Design review of a minibinder against ribosomal protein L29

The target was the bacterial 50S ribosomal protein L29.

Target sequence: MADISREEYEKYMALRDEIAKGIENAQSEFMLTTYSMLHATMRKRLKAALALNIQLENREISQKRQEKREQLRSAKSSD

Starting binder sequence: MSEEEEKLIIKTLKEFLSKFIKAIKKYIDLSEEDKEEIDMIEDKLNNVKDISLEEVISLIERAFEVSIKYYPESIRAYFVFIDVLESL

Backbone model:
């Protein structure tokens, strides 16, 4: 999940371009504000998705480290 | 979708809806019927404990429906919102 596929990246860029068009073509403060809020929402969603993936990855690595530590300790207790 | 991911999305959508309601009230001179609808949406947003993802999306769609009556260009912004929701 830390990696974004080329298809997902292209969808993100297309979405950003659509929002930029909405801002450029806005004829009212309401529409300008609406597109600005959509942009902020898009960025918050991307940031949240990346943060969650990093958290899950860290948990997995910590578990593997603990499993290896226990294995090394068991190996020391033999004859 | 994990429960943790869903909760974060709900929080983000509640923030969007809160700001969108404020924008609607600030820039649109609403009819009495439409003002009552926006007030009802705001009441549910502020007072429904543990609002679901489906519920907050429904409230956002209702708010867009109101805005479209006054700003038809909001139709396109609504489809952008759907794309934001479904991507990433």
């Amino acid at each position: 999940m830390a990696d974004i596929s080329r298809e997902e990246y292209e969808k993100y860029m297309a979405l950003r371009d659509e929002i930029a068009k909405g801002i450029e073509n806005a004829q009212s403060e309401f529409m300008l504000t609406t597109y600005s809020m959509l942009h902020a929402t898009m960025r918050k969603r991307l940031k949240a998705a990346l943060a969650l993936n990093i958290q899950l990855e860290n948990r997995e690595i910590s578990q593997k480290r603990q499993e290896k530590r226990e294995q090394l300790r068991s190996a020391k207790s033999s004859d | 979708m994990s429960e943790e991911e869903e909760k974060l999305i709900i929080k983000t959508l509640k923030e969007f809806l809160s700001k969108f309601i404020k924008a609607i009230k600030k820039y649109i001179d609403l009819s009495e019927e439409d003002k009552e609808e926006i007030d009802m949406i705001e009441d549910k947003l502020n007072n429904v404990k543990d609002i679901s993802l489906e519920e907050v999306i429904s409230l956002i769609e209702r708010a867009f429906e109101v805005s479209i009556k006054y700003y038809p260009e909001s139709i396109r912004a609504y489809f952008v919102f759907i794309d934001v929701l479904e991507s990433l």

All structures and outcomes below were computed rather than measured, and real binding may differ.

Against the starting design, T12I, F20Y and L88M were predicted to make a better binder. I12 kept threonine's contact with target K44, offering a greasier surface to the lysine's aliphatic stem. Y20 stayed against target F30 and M37 and also reached T34. M88 still lay against target L46, though its backbone no longer hydrogen-bonded to R45. No single mutation could be credited, and all three were carried forward as the current lead.

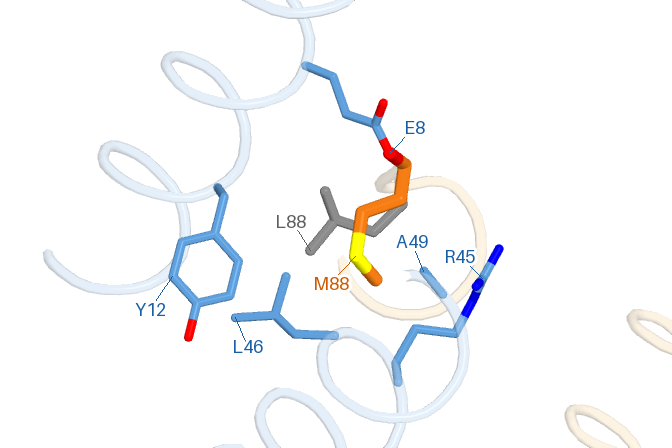
L88M near target E8, Y12, R45, L46 and A49, with the old side chain in gray, the new one in orange and target residues in blue. Each close-up shows one of several predicted models, with close polar atoms joined by dashes; the discussion ignores those that don't recur across predictions.

Y20S, Y71H and A77Y appeared to impair binding severely in the model, which could not place this mutant reliably. In the current lead, Y20 and Y71 both met target F30, while A77 sat against target Y35. Shrinking one ring and making the other more polar probably weakened that hydrophobic patch, and a tyrosine at 77 may have been too bulky.

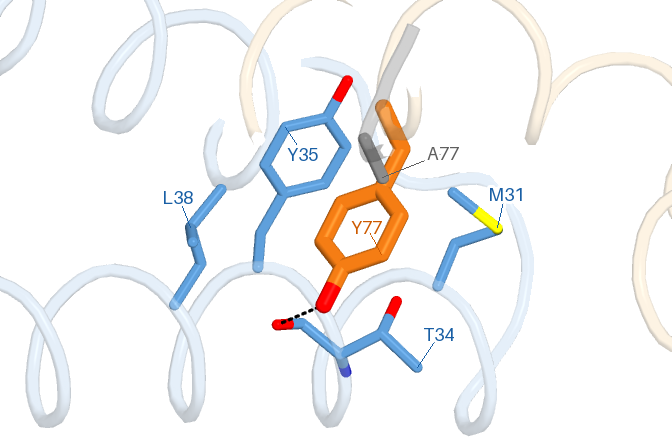
A77Y beside target M31, T34, Y35 and L38.

Carrying K35R, V80K and S87A, the binder was predicted to bind less well than the current lead. Binder position 35 had no lasting contact with either side chain. K80 gave up valine's hydrophobic contacts with target I19 and L38 and formed a salt bridge with target E18, while binder R76 lost its own bridge to that glutamate. A87 lost a backbone hydrogen bond to target R45. The new charge pair thus seemed only to replace an old one, though the setback could not be assigned to one mutation.

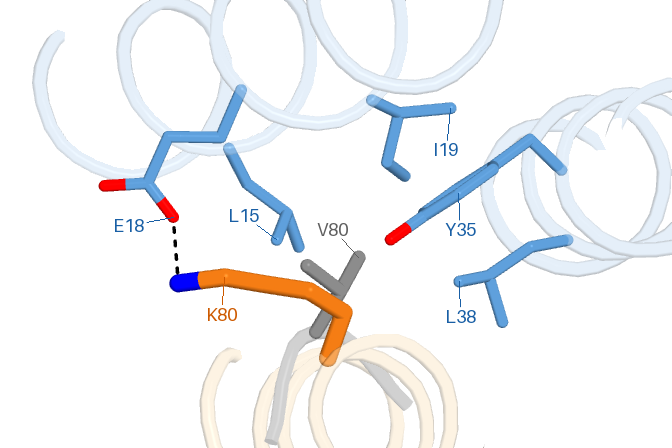
V80K among target L15, E18, I19, Y35 and L38.

Predicted binding deteriorated sharply after L8V, I9P and Y71L, and no trustworthy complex emerged. Binder L8 and I9 had rested against target A48 and R45, and Y71 against S28, F30 and M31. Proline lacks the amide hydrogen that a helix needs and may have disturbed the binder's first helix, while leucine could not reproduce the broad face of the tyrosine.

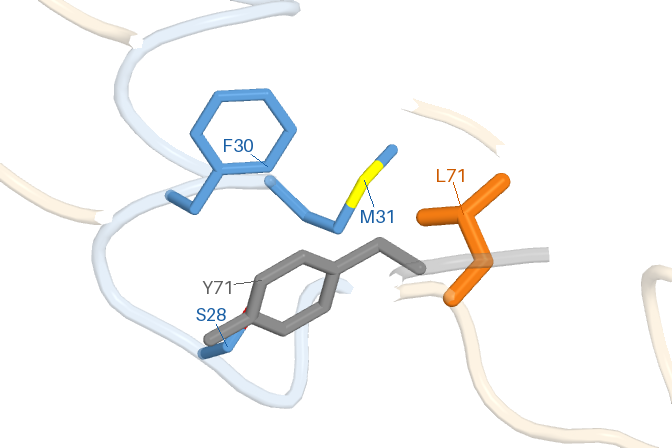
Y71L near target S28, F30 and M31, with the mutant laid onto the earlier design's pose.

The affinity prediction for I12K, E15T and F16M came back lower. K12 shifted from target K44 to T41, T15 could not keep glutamate's salt bridge with K44, and M16 touched target M37 and T41 but let go of L38. Binder E5 and I9 also lost their hold on target R45. Adding a positive charge and removing a negative one probably suited this basic stretch of the target poorly.

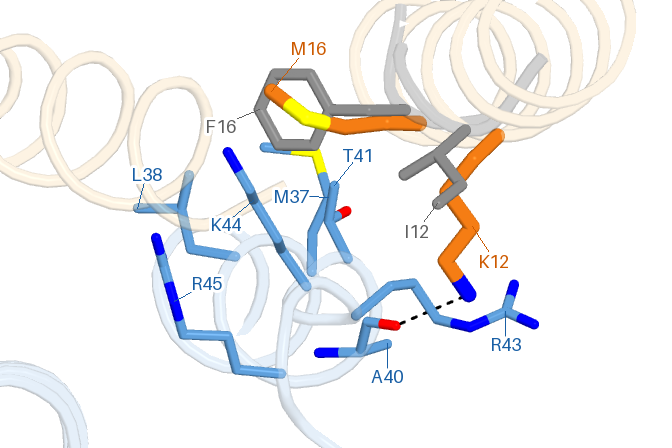
I12K and F16M along target M37, L38, T41, K44 and R45.

The model suggested that E73Y, R76A and A77F left affinity far lower than before. F77 gained contacts, reaching target T34 and L38 as well as Y35. However, Y73 only grazed target M31, A76 lost the salt bridge to E18, and binder F16, Y71 and V80 slipped from target L38, M31 and I19, respectively. A large ring in place of alanine may have propped the surfaces apart, so that a local gain cost contacts elsewhere.

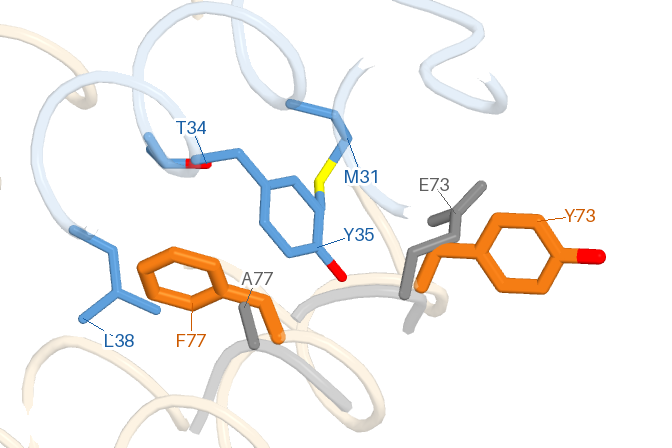
A77F and E73Y facing target M31, T34, Y35 and L38.

Against the current lead, E5S, L8F and I28L were predicted to give a poorer binder. The short, neutral S5 lost glutamate's salt bridge with target R45 and most of its contact with L52. F8 and L28 merely kept the existing partners, target A48 and F30. Binder I9, V84 and M88 also came away from target R45, T41 and L46, suggesting a looser fit at this end of the interface.

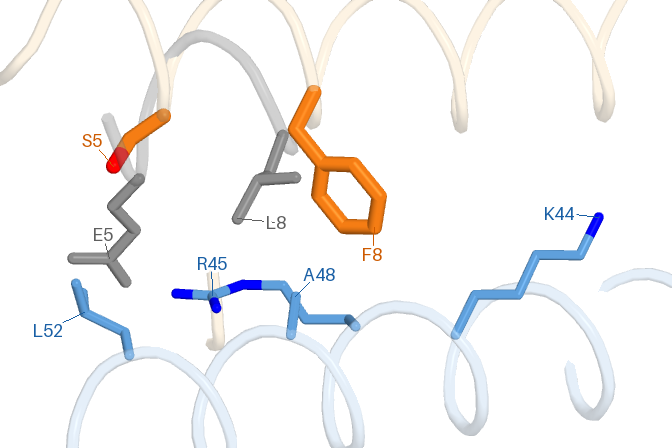
L8F and E5S near target K44, R45, A48 and L52.

E73Q, S74H and L85Q appeared to weaken modelled binding greatly, leaving the binder without a dependable position on the target. E73 had lain against target M31, whereas S74 had only brushed F30 and M31, and L85 had only brushed R45. Such light contacts did not explain so large a loss. Histidine may have fitted badly at 74, or glutamine at 85 may have upset the binder's own packing.

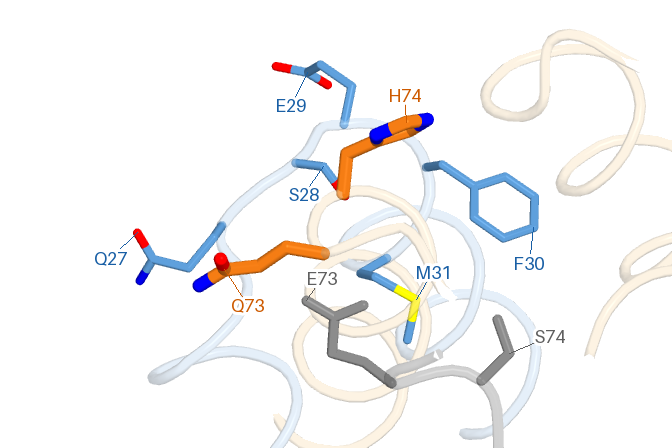
E73Q and S74H near target Q27, S28, E29, F30 and M31, with the mutant laid onto the earlier design's pose.

With I12A, E73D and D83E, the binder was impaired in predicted binding. Alanine at 12 no longer held target K44, and binder E5 lost target L52. The acidic swaps changed little, as D73 still touched target M31 and E83 remained at the fringe of target L15. The lost bulk at position 12 was the likeliest cause.

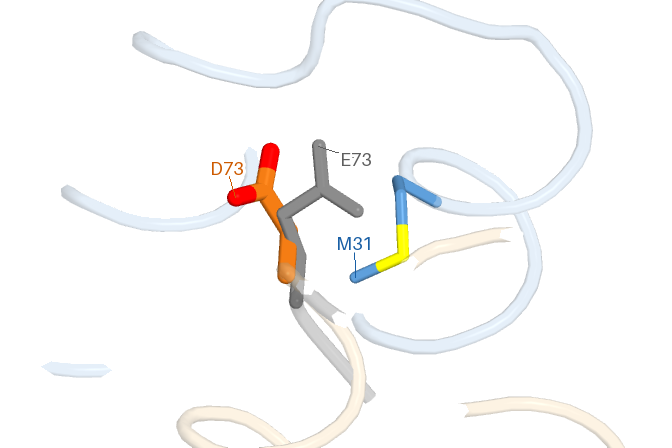
E73D next to target M31.

Predicted binding improved after I9V, S74L and V80K. V9 kept the contact with target R45. Where serine had hardly reached the target, L74 settled against M31, T34 and Y35, a largely hydrophobic surface suited to leucine. K80 lay along target A14, L15 and E18, and this time binder R76 kept its salt bridge to E18. Binder F16 gained target T41 and F81 gained L15, although a few other contacts lapsed. Since V80K had also appeared in a poorer mutant, L74 was the more plausible source of the gain, but it was not tested alone. All three mutations were carried into the current lead.

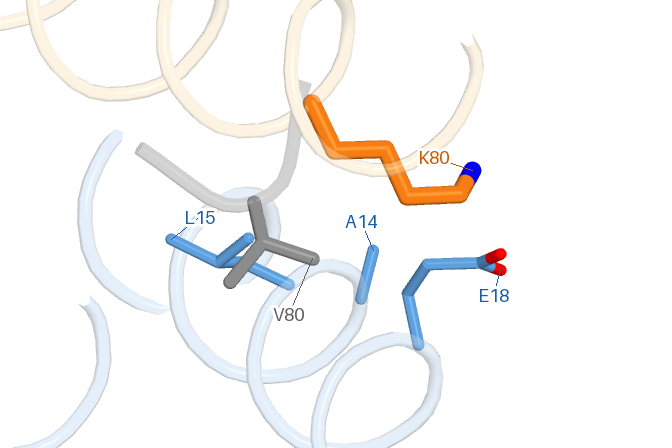
V80K beside target A14, L15 and E18, with the old binder laid onto the new pose.

For I12L, E15A and F16I, the affinity prediction was down by a wide margin. L12 kept target K44 and added R45, but A15 lost the salt bridge to K44. I16 touched only target M37, where phenylalanine had spanned M37, L38 and T41. Losing both the charge pair and the ring's reach probably undermined the middle of the interface.

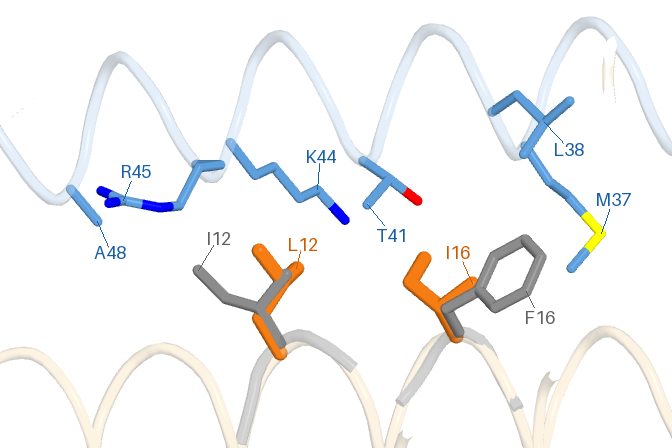
I12L and F16I along target M37, L38, T41, K44, R45 and A48.

The model suggested that E5T, K19D and R76K left affinity about where it was. T5 lost target R45 and L52, but replaced a like-charge encounter with target D3 by a hydrogen bond. D19 removed a similar repulsion with target K44 and touched M37. K76 stayed against target E18 without the salt bridge. Gains and losses may have cancelled, and the current lead was retained.

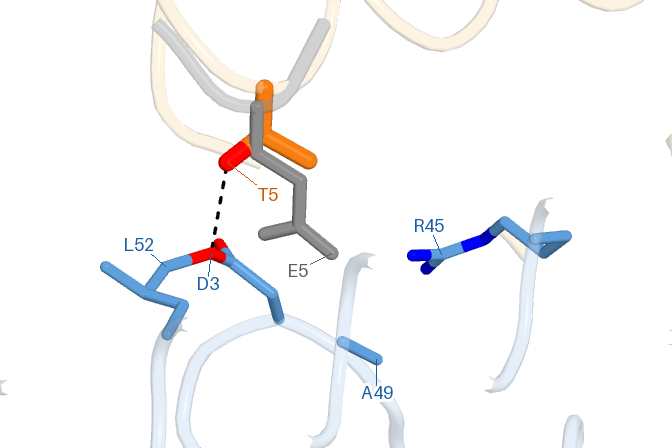
E5T among target D3, R45, A49 and L52.

Relative to the current lead, E5T, S67A and S87A were predicted to leave the binder essentially unchanged. T5 again hydrogen-bonded to target D3. A67 kept target F30, and A87 kept E7 and E8, so neither serine hydroxyl seemed necessary. Binder Y20 gained a hydrogen bond to target T34, while A23 and L74 lost target F30 and Y35. The mutations were not kept.

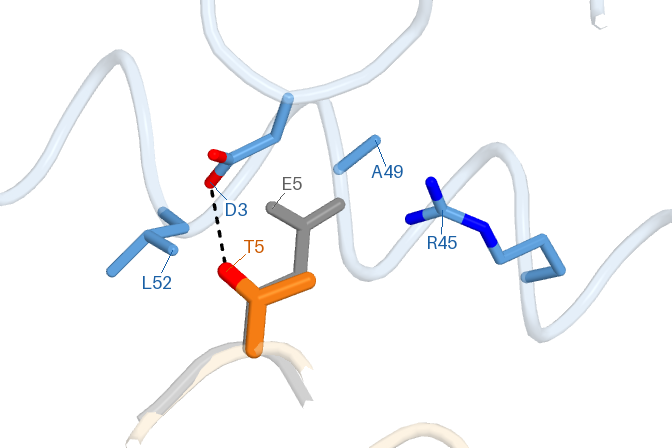
E5T with target D3, R45, A49 and L52.

E4M, F16H and F81L appeared to impair binding in the prediction. M4 touched target L52 as glutamate had. H16 preserved phenylalanine's partners and added a hydrogen bond to target T41, but put a polar ring against the hydrophobic M37 and L38. L81 kept target L38 while losing L15 and M42. The hydrogen bond apparently could not make up for the reduced hydrophobic cover.

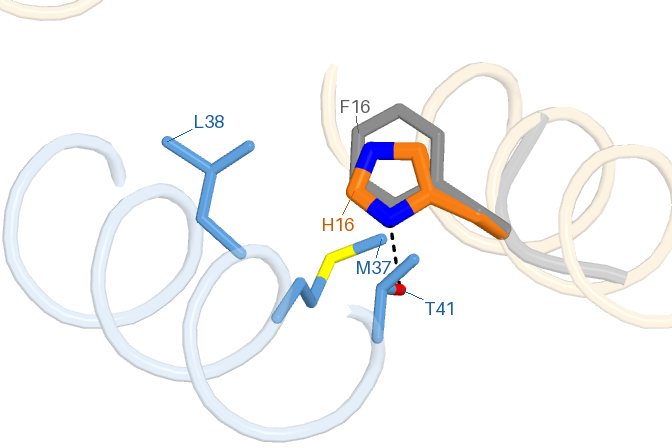
F16H against target M37, L38 and T41.

Carrying Y20F, V84I and M88L, the binder was comparable to the current lead in predicted binding. F20 met target F30, T34 and M37 just as tyrosine had, suggesting that the ring mattered more than its hydroxyl. I84 exchanged target M42 for Y12, and L88 drew back from target E8 and R45, while binder D83 gained a salt bridge with target K11. The current lead stood.

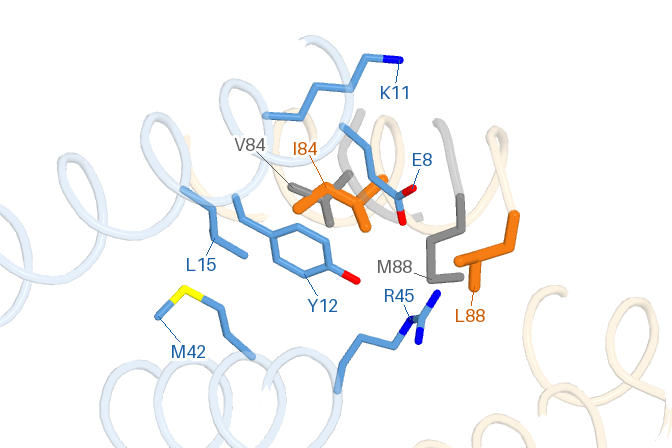
V84I and M88L among target E8, K11, Y12, L15, M42 and R45.

Modelled binding remained much the same after L8E, M40E and E73Q, which were not adopted. Binder position 8 only skimmed target A48 before and after, binder position 40 had no persistent contact, and Q73 kept target M31. These sites seemed tolerant. The result also pointed to S74H or L85Q, rather than E73Q, as the source of the earlier collapse, although the background differed.

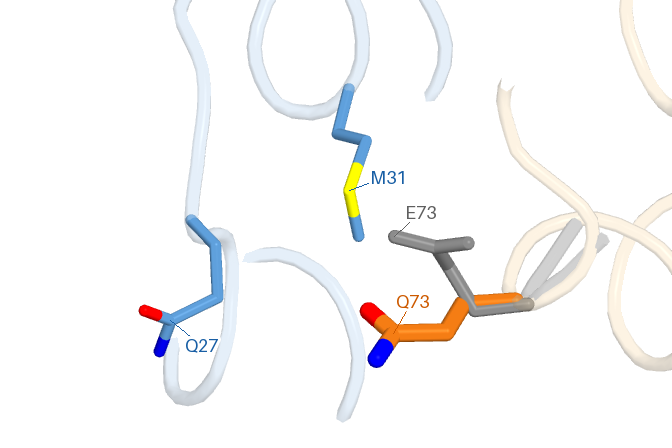
E73Q near target Q27 and M31.

The affinity prediction for F16H, Y71L and L74N fell steeply, with no credible bound arrangement. The mutations altered the binder residues covering target M37, L38 and T41 (F16), F30 and M31 (Y71), and M31, T34 and Y35 (L74). F16H had not by itself prevented docking in the earlier mutant, so the further loss of hydrophobic surface around target M31 was probably too much.

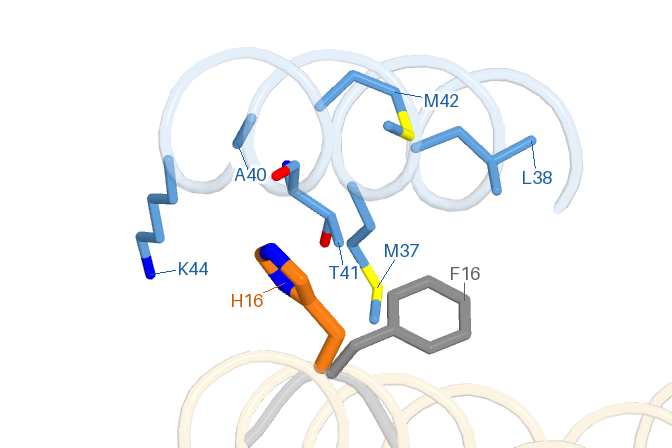
F16H near target M37, L38, A40, T41, M42 and K44, with the mutant laid onto the earlier design's pose.

The best design overall was therefore the current lead, carrying I9V, T12I, F20Y, S74L, V80K and L88M. It was predicted to bind far better than the starting design, with a confidently modelled interface.

Final binder sequence: MSEEEEKLVIKILKEFLSKYIKAIKKYIDLSEEDKEEIDMIEDKLNNVKDISLEEVISLIERAFEVSIKYYPELIRAYFKFIDVLESM

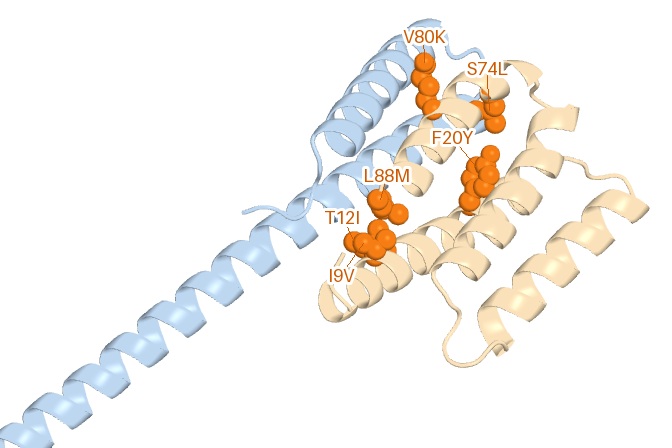
The final complex, with the target in pale blue, the binder in pale orange and the side chains that differ from the start as orange spheres.

The predictions favored a binder that covered the target's hydrophobic face from F30 and M31 through T34, Y35, M37 and L38 to M42 and L15. On the binder, that meant phenylalanine at 16 and 81, phenylalanine or tyrosine at 20, tyrosine at 71, leucine at 74 and a small residue at 77. Around this core, they favored I12 and an acidic residue at 15 facing target K44, with basic residues at 76 and 80 near target E18. Binder positions 40, 67 and 87 tolerated the changes tried in the later mutants, and threonine could stand in at 5.

The predictions disfavored smaller or more polar replacements for the core aromatics, large rings at 77, alanine or lysine at 12, loss of the acid at 15, and proline in the first helix. Because every mutant combined several mutations, these preferences remained inferences. Across the series, an added contact or hydrogen bond did not rescue predicted binding when hydrophobic cover was lost elsewhere.